# Reading a Lysine-Rich Strand Surface: Substitutions in a Minibinder Against RsmD

The binder covered a face of its target built around one exposed strand, where greasy side chains sat in the middle and lysines crowded the margins. Helices and loops on either side completed the surface, adding an aromatic ring, more lysines and a few acidic residues. The target was the bacterial enzyme RsmD, 16S rRNA (guanine(966)-N(2))-methyltransferase, which methylates a single guanine of ribosomal RNA. The binder was a minibinder of 78 residues. All structures and binding effects described here were computed, not measured, and any of them could be mistaken.

Target sequence: MRIISGKYKGRKLTFTTNKQFRPTQDRIKESMFNIINSYCDGALVLDAFAGSGSLGLEALSRGAKHVVFIDKCVDYIKENISWIEEKEAVSFLKTSAISYLKKTDLKFDLIFLDPPWEQPDLFDLTLKAIFDFDILNSNGVIVCEHKKKMIEFDTYNCIKQVTYGQKMISLIKGNQ

Starting binder sequence: MVEIKVAKGAEYVKIEINGGESELYMPPSMLTVNNILALFGEDADSEKARKAAEEILSVVESVPSDEDAIIRLNKKLN

Structure prediction before any mutation:
Amino acid sequence: MRIISGKYKGRKLTFTTNKQFRPTQDRIKESMFNIINSYCDGALVLDAFAGSGSLGLEALSRGAKHVVFIDKCVDYIKENISWIEEKEAVSFLKTSAISYLKKTDLKFDLIFLDPPWEQPDLFDLTLKAIFDFDILNSNGVIVCEHKKKMIEFDTYNCIKQVTYGQKMISLIKGNQ
Amino acid sequence: MVEIKVAKGAEYVKIEINGGESELYMPPSMLTVNNILALFGEDADSEKARKAAEEILSVVESVPSDEDAIIRLNKKLN
């Protein structure tokens, strides 16, 4: 797994001891970022279930202003940000996504939502919390990575969905 | 019972709670009471938690850059 484009293109990311198994293939990540590229430059980014930080670091490489990484395990994030030149461009918190969303003062332009599939309730709870706590900027987007047909989007403004086998990427915006 | 380790550099602050049960790393300009409260999980909504987070922020602000500190608060958050 590596950074595909931008300032840090070609940097390899550590993830080999991760029990979470489901690394996004470079081809899927490239397709995702072709869709969301216009949201990256100058963005404040939240990587809410960061894991290795692959999605947030890709956004940073493509011109994001700052990335906040949230995970209950931050070992890979620590390793994968160690070579970032602009130390002030990244933050991480070792805590739950919900705990962070309840307290943060920030609103985000780009939010990655990729909770572990073993905990399907986390996806719905976190998505609801983003709107309950007003975390998304008015022109921002939530990029959801989830199992096919896992989500009912009746109450959300889903502007695009793309399917890659058993995986789906959904883009959700605010209702304003 | 809360033990806090603080490490400051020119471009970052790192706070570890209770041996790394929770932690944060961010630019000093982004550190707020609310970011510290986010480390407390379910205990974050109490007035004791808010006062503890305010005390932590004040101490972190007093630590000179490029220095470490260990802060021990003999307080429960709830």
């Amino acid at each position: 797994m590596r950074i595909i484009s931008g300032k840090y293109k070609g940097r390899k990311l550590t993830f080999t001891t991760n029990k979470q198994f489901r690394p996004t293939q470079d081809r899927i990540k490239e397709s995702m970022f072709n869709i969301i590229n216009s949201y990256c430059d100058g963005a404040l980014v939240l990587d809410a279930f960061a894991g290795s930080g692959s999605l947030g670091l890709e956004a940073l490489s493509r011109g994001a202003k700052h990335v906040v990484f949230i995970d209950k395990c931050v070992d890979y994030i620590k390793e994968n940000i160690s070579w970032i030149e602009e130390k002030e461009a990244v933050s991480f918190l070792k805590t739950s996504a919900i705990s962070y969303l309840k307290k943060t003062d920030l609103k985000f332009d780009l939010i990655f939502l990729d909770p572990p599939w073993e905990q399907p309730d986390l996806f719905d709870l976190t998505l609801k919390a983003i709107f309950d706590f007003d975390i998304l900027n008015s022109n921002g987007v939530i990029v959801c990575e989830h199992k096919k047909k896992m989500i009912e989007f009746d109450t959300y403004n889903c502007i695009k969905q793309v399917t890659y086998g058993q995986k789906m990427i959904s883009l959700i915006k605010g209702n304003q | 019972m809360v033990e806090i380790k603080v490490a400051k550099g020119a471009e970052y602050v790192k706070i570890e709670i209770n041996g790394g049960e929770s932690e944060l790393y961010m630019p000093p300009s982004m550190l707020t009471v609310n970011n510290i409260l986010a480390l407390f999980g379910e205990d974050a909504d109490s007035e004791k938690a808010r006062k503890a987070a305010e005390e932590i922020l004040s101490v972190v602000e007093s630590v000179p850059s490029d220095e470490d500190a260990i802060i021990r608060l003999n307080k429960k958050l709830n």

In the starting model, the binder laid its own strand 3 alongside target residues Val90 to Lys94. Binder residues Glu23 and Tyr25 formed backbone hydrogen bonds with the target's Lys94 and Phe92, while the binder's Leu24 and Met26 rested against the target's Leu93. Helix 1 of the binder covered the target's Tyr100 and Lys103. This design was the first template. Each mutant was compared with the template of the moment, and replaced it only if it ranked better.

## 1. Mutant G41N, A44W

Both substitutions fell in a binder loop. Gly41 had only grazed the target's Ser99, and Ala44 had only grazed its Lys103. The paired substitutions were predicted to have no effect on binding to the target, and the template stayed as it was. Neither Asn41 nor Trp44 settled into steady contact. Nearby, the binder's Glu42 gained a salt bridge with the target's Lys102, while Asp45 lost its salt bridges with Lys102 and Lys103. One acid may have stood in for another beside the lysines, which would fit the level result.

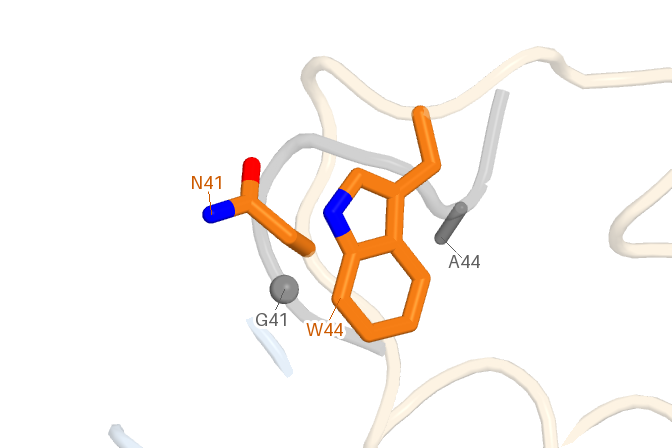
Close-up of G41N and A44W, with the old side chains in gray and the new ones in orange; target residues would be blue, but none is close enough to be drawn. The close-ups each come from a single predicted structure, whose polar contacts are dashed; the discussion ignores those that don't recur across predictions.

## 2. Mutant M26R, L39I

Met26, in strand 3 of the binder, had lain against the target's Ser91 and Leu93. Leu39, in helix 1, had also touched Leu93. With both substitutions in place, the predicted affinity of the binder moved sharply downward, and the template was kept. The model gave no reliable placement for the mutant, so its new contacts cannot be described. Setting a positive charge against a greasy leucine is a plausible cost of M26R, but L39I was made at the same time, and the two effects cannot be separated here.

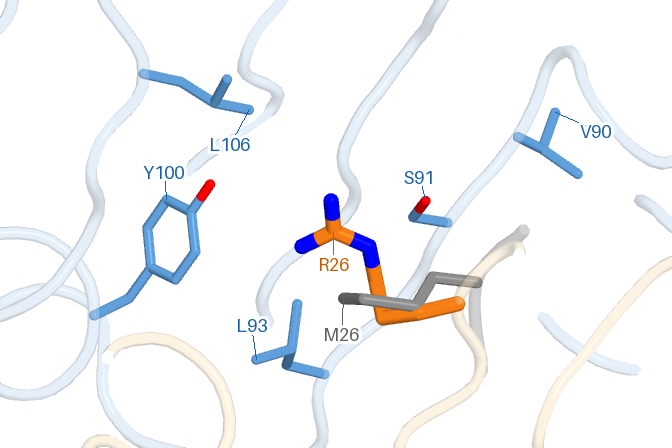
Close-up of M26R laid onto the earlier design's pose, with the target's Val90, Ser91, Leu93, Tyr100 and Leu106.

## 3. Mutant E21G

Glu21 sat in strand 3 of the binder, where it made only glancing contact with the target's Lys94. The E21G mutant was thought to leave the binder just as able to bind the target, and the template did not change. Gly21 grazed Lys94 much as Glu21 had. Despite the opposite charges, the glutamate had formed no listed salt bridge with that lysine, so probably little was lost with its side chain.

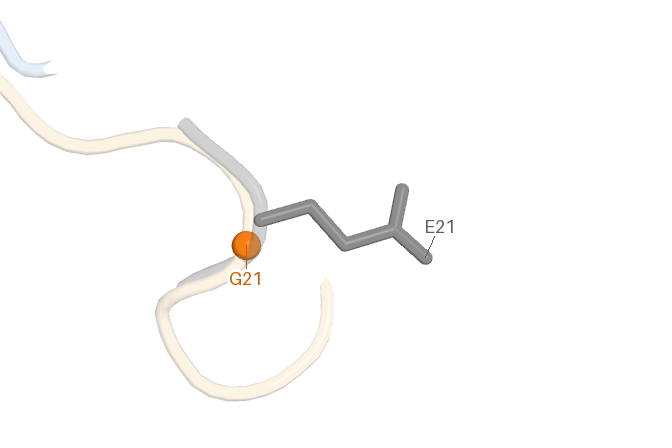
Close-up of E21G, with no target residue close enough to be drawn.

## 4. Mutant Y25F

Tyr25, also in strand 3 of the binder, had covered the target's Ile81 and Phe92, and its backbone was hydrogen-bonded to the backbone of Phe92. For the Y25F mutant, predicted binding persisted essentially unchanged, and the template was retained. Phe25 kept every one of those contacts. The binder's Glu11 also gained a hydrogen bond to the backbone of the target's Lys87. The substitution removed only a hydroxyl group and kept the aromatic ring, which suggests that the ring was the part that mattered.

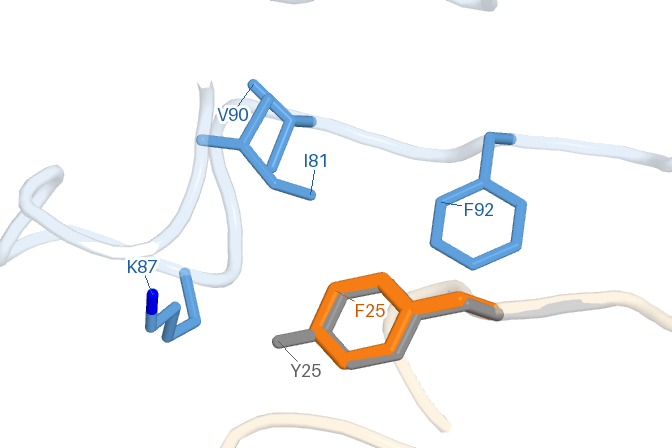
Close-up of Y25F, with the target's Ile81, Lys87, Val90 and Phe92.

## 5. Mutant E11T

Glu11 lay in a binder loop, between two target residues of opposite charge. It rested on Lys87 but also came close to Glu88, an acid like itself. The interaction between the target and the E11T mutant was predicted to benefit, and E11T was carried forward into a new template. Thr11 touched Lys87 and Glu88 only lightly, so the gain did not come from added contact. Relief of the repulsion between two negative charges is the likelier reason.

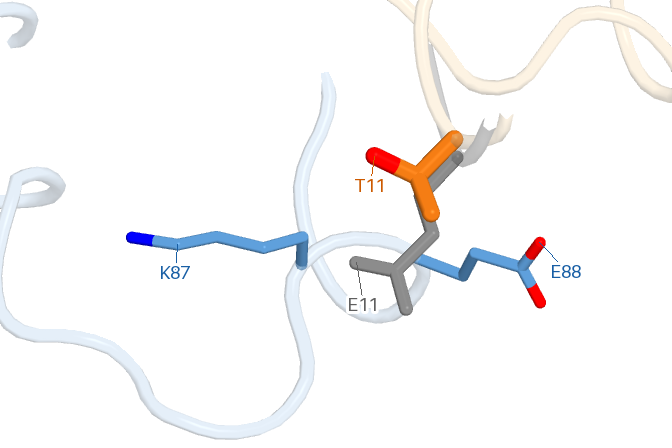
Close-up of E11T, with the target's Lys87 and Glu88.

## 6. Mutant L37E

Leu37, in helix 1 of the binder, had lain along the target's Lys103. At first sight an acid facing a lysine looks like an attractive exchange. The predicted effect of L37E on binding was unfavorable, and the template with Thr11 stood. Glu37 did form a salt bridge with Lys103 and still lay against it. The binder's Leu39 gained contact with the target's Leu93, and Glu42 gained contacts with Ile98 and Ser99. However, Asp45 lost its own salt bridge with Lys103, and the backbone of Ala44 lost a hydrogen bond to the same lysine. The new charge pair may therefore have displaced interactions more than it added to them.

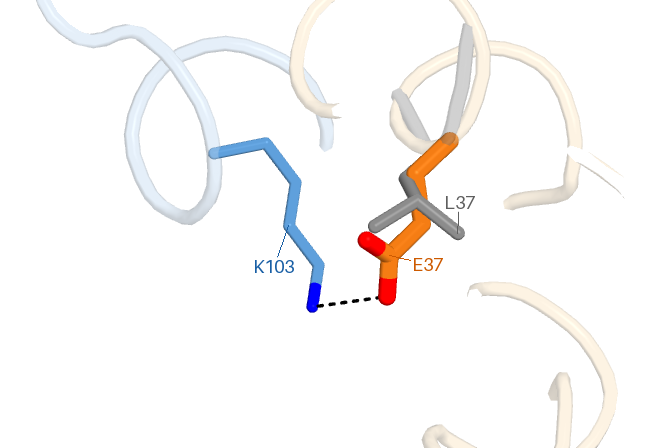
Close-up of L37E, with the target's Lys103.

## 7. Mutant L24V

Leu24 occupied the middle of the binder's strand 3 and rested on the target's Leu93. Under L24V, the predicted affinity of the binder moved downward by a large margin, and the template was unchanged. Val24 still touched Leu93, and the binder's Leu39 now touched it as well. Valine is greasy but smaller than leucine, so it may have filled the space less completely. The listed contacts alone do not account for so large a drop.

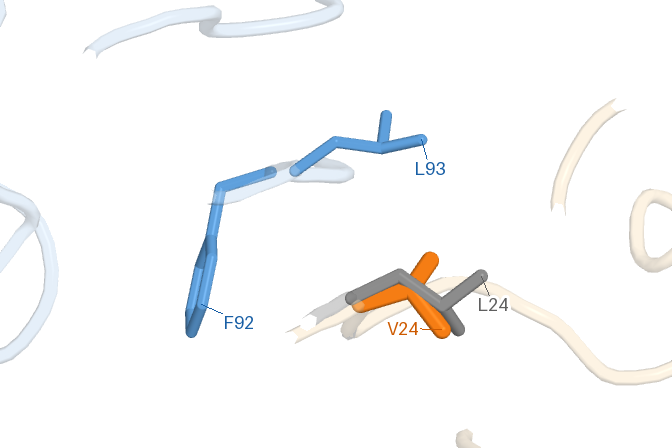
Close-up of L24V, with the target's Phe92 and Leu93.

## 8. Mutant V6I, L24N

Val6, in strand 1 of the binder, had no steady contact with the target. Leu24 was again the residue resting on the target's Leu93. The double mutant was thought to leave the binder far less able to bind the target, and the template was kept. No trustworthy pose came with this prediction, so no new contacts can be given. A polar amide is a poor match for a leucine, which could explain the loss, although this mutant alone cannot rule out a contribution from V6I.

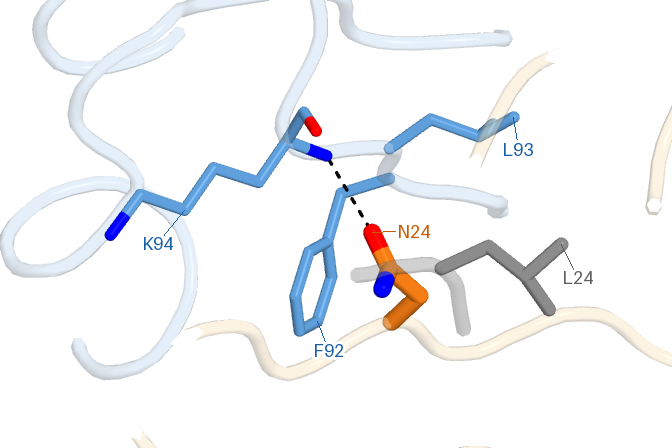
Close-up of L24N in the mutant that also carried V6I, with the target's Phe92, Leu93 and Lys94.

## 9. Mutant E21R

Here the glancing contact between the binder's Glu21 and the target's Lys94 was revisited, this time with a reversal of charge. For the E21R mutant, binding was predicted to hold steady, and the template remained in place. Arg21 also just grazed Lys94, and the backbone hydrogen bond from the binder's Ala44 to the target's Lys103 disappeared. Two positive charges might have been expected to repel, but the contact was probably too loose for charge to count for much.

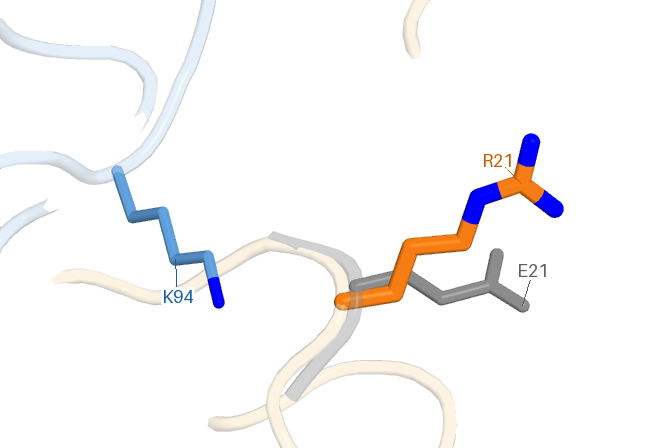
Close-up of E21R, with the target's Lys94.

## 10. Mutant M26L

Met26 still lay against the target's Ser91 and Leu93 in the template. Leucine is similarly greasy, but branched and shorter. The interaction between the target and the M26L mutant was predicted to suffer badly, and the template was not replaced. Leu26 made only light contact with Val90 and Ser91 and no longer reached Leu93, although the binder's Leu39 moved into contact with that residue. The result suggests that the length of methionine mattered here as well as its greasiness.

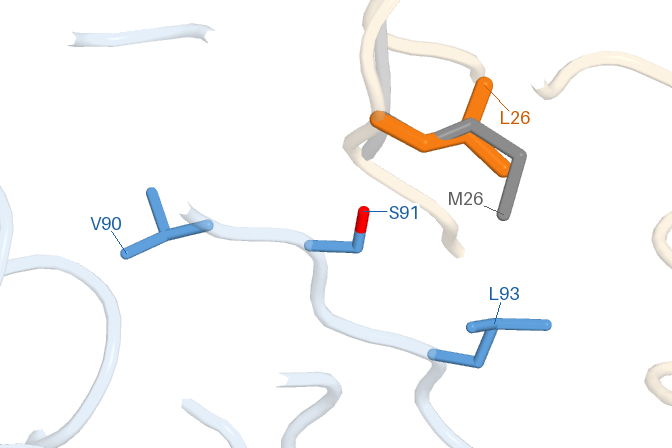
Close-up of M26L, with the target's Val90, Ser91 and Leu93.

## 11. Mutant E55R, L57K

Both positions lay in helix 2 of the binder, and neither Glu55 nor Leu57 had steady contact with the target. The predicted effect of the pair on binding was favorable, and both substitutions joined E11T in a new template. Arg55 and Lys57 made no steady contact either. The one listed change was a firmer contact between the binder's Thr11 and the target's Lys87. The contacts do not explain the gain, and nothing here shows which of the two substitutions was responsible.

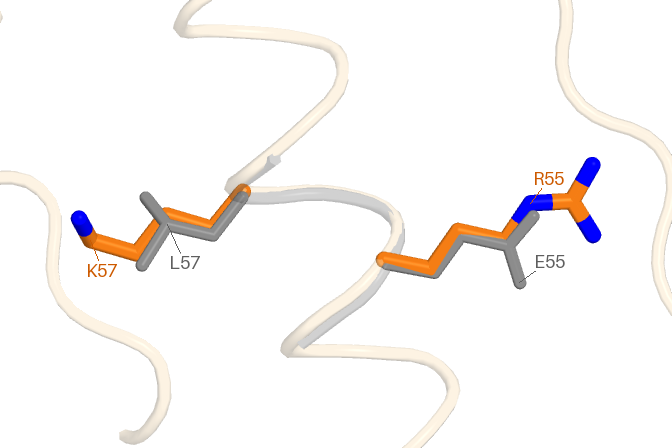
Close-up of E55R and L57K, with no target residue close enough to be drawn.

## 12. Mutant E21K, P27L

Glu21 kept its slight contact with the target's Lys94. Pro27, in a loop at the end of the binder's strand 3, rested on the target's His66 and Glu88. Under the two substitutions, predicted affinity moved downward, and the template was left alone. Lys21 grazed Lys94 as before. Leu27 kept its contact with Glu88 but lost the one with His66, and the binder's Thr11 drew away from Glu88. The lost contacts around position 27 may be the cause, but E21K was not tested by itself.

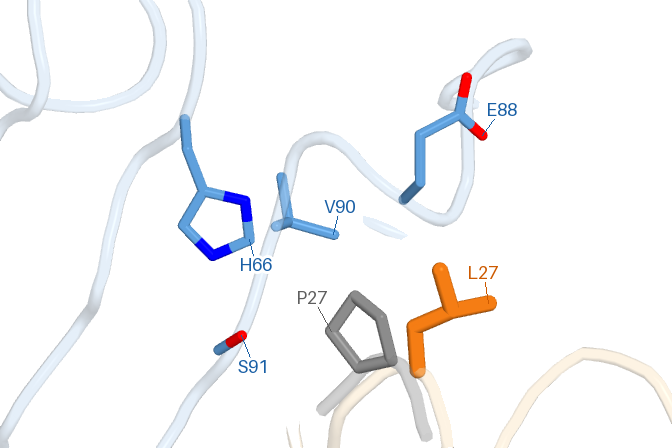
Close-up of P27L, with the target's His66, Glu88, Val90 and Ser91.

## 13. Mutant L24N

This mutant carried L24N without any change at Val6. Leu24 had kept its place against the target's Leu93. The L24N mutant was thought to leave the binder far less able to bind the target, and the template held. Asn24 formed a hydrogen bond to the backbone of Lys94. Around it, the backbone hydrogen bond to Lys94 passed from the binder's Gly20 to its Glu21, Met30 and Leu39 gained contacts with Leu106 and Leu93, and Thr11 and Glu23 lost theirs with Lys87 and Phe92. The hydrogen bond apparently did not repay the loss of a greasy side chain at Leu93.

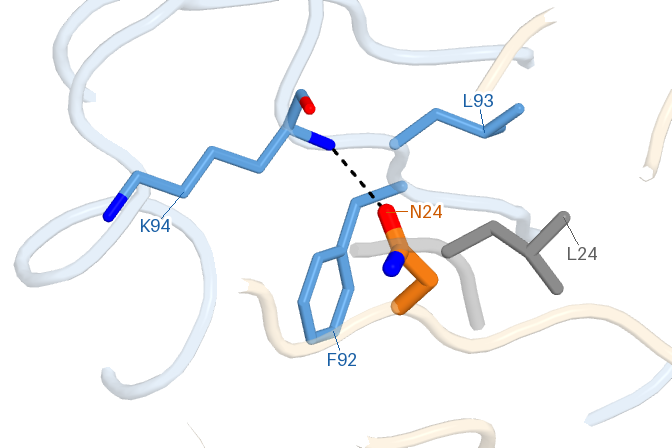
Close-up of L24N as a single substitution, with the target's Phe92, Leu93 and Lys94.

## 14. Mutant E21Q

Glu21, still only grazing the target's Lys94, was exchanged for its uncharged near-twin. For the E21Q mutant, binding to the target was predicted to persist unchanged, and the template stayed. Gln21 touched Lys94 just as lightly. With so little contact to begin with, loss of the charge probably had little to act on.

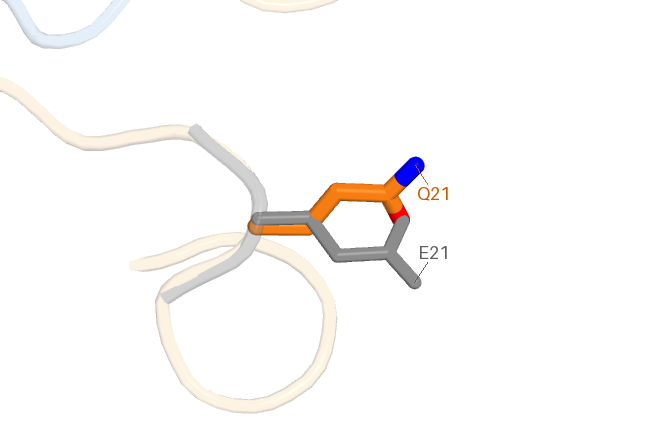
Close-up of E21Q, with no target residue close enough to be drawn.

## 15. Mutant N35D, R55K

Asn35, in helix 1 of the binder, had brushed the target's Leu93, Tyr100 and Thr104. Arg55, in helix 2, touched nothing on the target. The interaction between the target and this mutant was predicted to be unaffected, and the template was not replaced. Asp35 brushed the same three residues, and Lys55 remained clear of the target. Both exchanges were modest, since aspartate is close to asparagine in size and lysine keeps the positive charge of arginine.

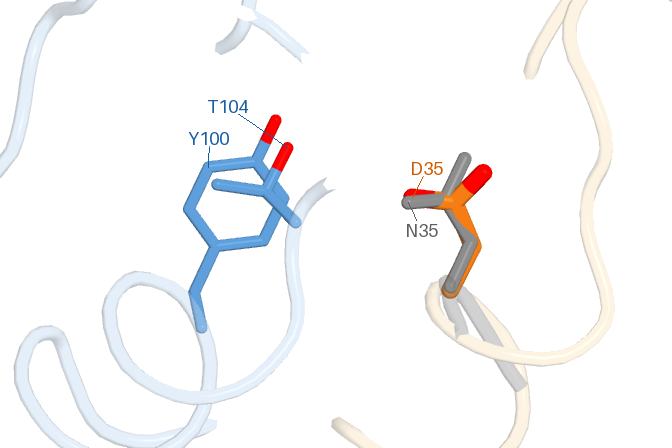
Close-up of N35D, with the target's Tyr100 and Thr104.

## The final design

The best design was the template carrying E11T, E55R and L57K, which was predicted to bind better than the starting binder.

Final binder sequence: MVEIKVAKGATYVKIEINGGESELYMPPSMLTVNNILALFGEDADSEKARKAAERIKSVVESVPSDEDAIIRLNKKLN

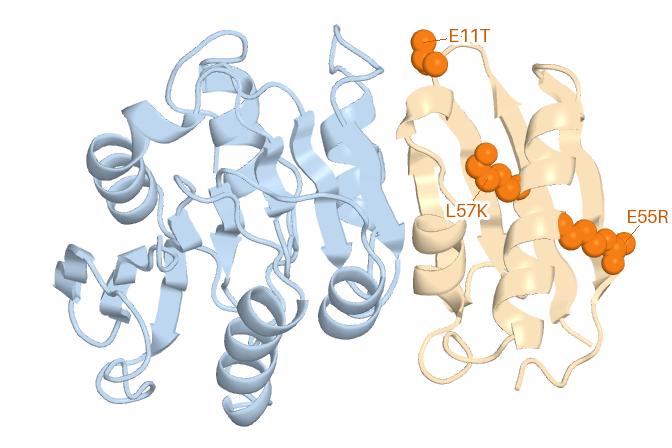
The whole final complex, with the target in pale blue, the binder in pale orange, and the side chains that differ from the start shown as orange spheres.

## What this target wants from a binder

The predictions favor a binder whose strand 3 runs beside the target's Val90 to Lys94 and presents well-fitted greasy side chains. Position 24 needed leucine: valine and asparagine were both predicted to be much worse. Position 26 favored methionine, since leucine alone cost a great deal, as did arginine in company with L39I. Position 25 called for an aromatic ring, with or without the hydroxyl.

Around this center, the predictions favor keeping leucine at position 37 over adding an acid to pair with Lys103. Beside Glu88, a small, uncharged threonine at position 11 was preferred to glutamate. Proline at position 27 is probably worth keeping, though its replacement was tested only together with E21K. Position 21 appeared free to vary, as glycine, arginine and glutamine all did equally well. The benefit of positive residues at positions 55 and 57 remains unexplained and belongs to the pair.

Other contacts, such as those of the binder's Glu23 with Lys78 and Asn34 with Lys103 and Asp105, look useful in the model but were never tested by substitution. Above all, the predictions warn against polar or poorly fitting side chains opposite Leu93, and against assuming that a new salt bridge or hydrogen bond will pay for the greasy contact it replaces.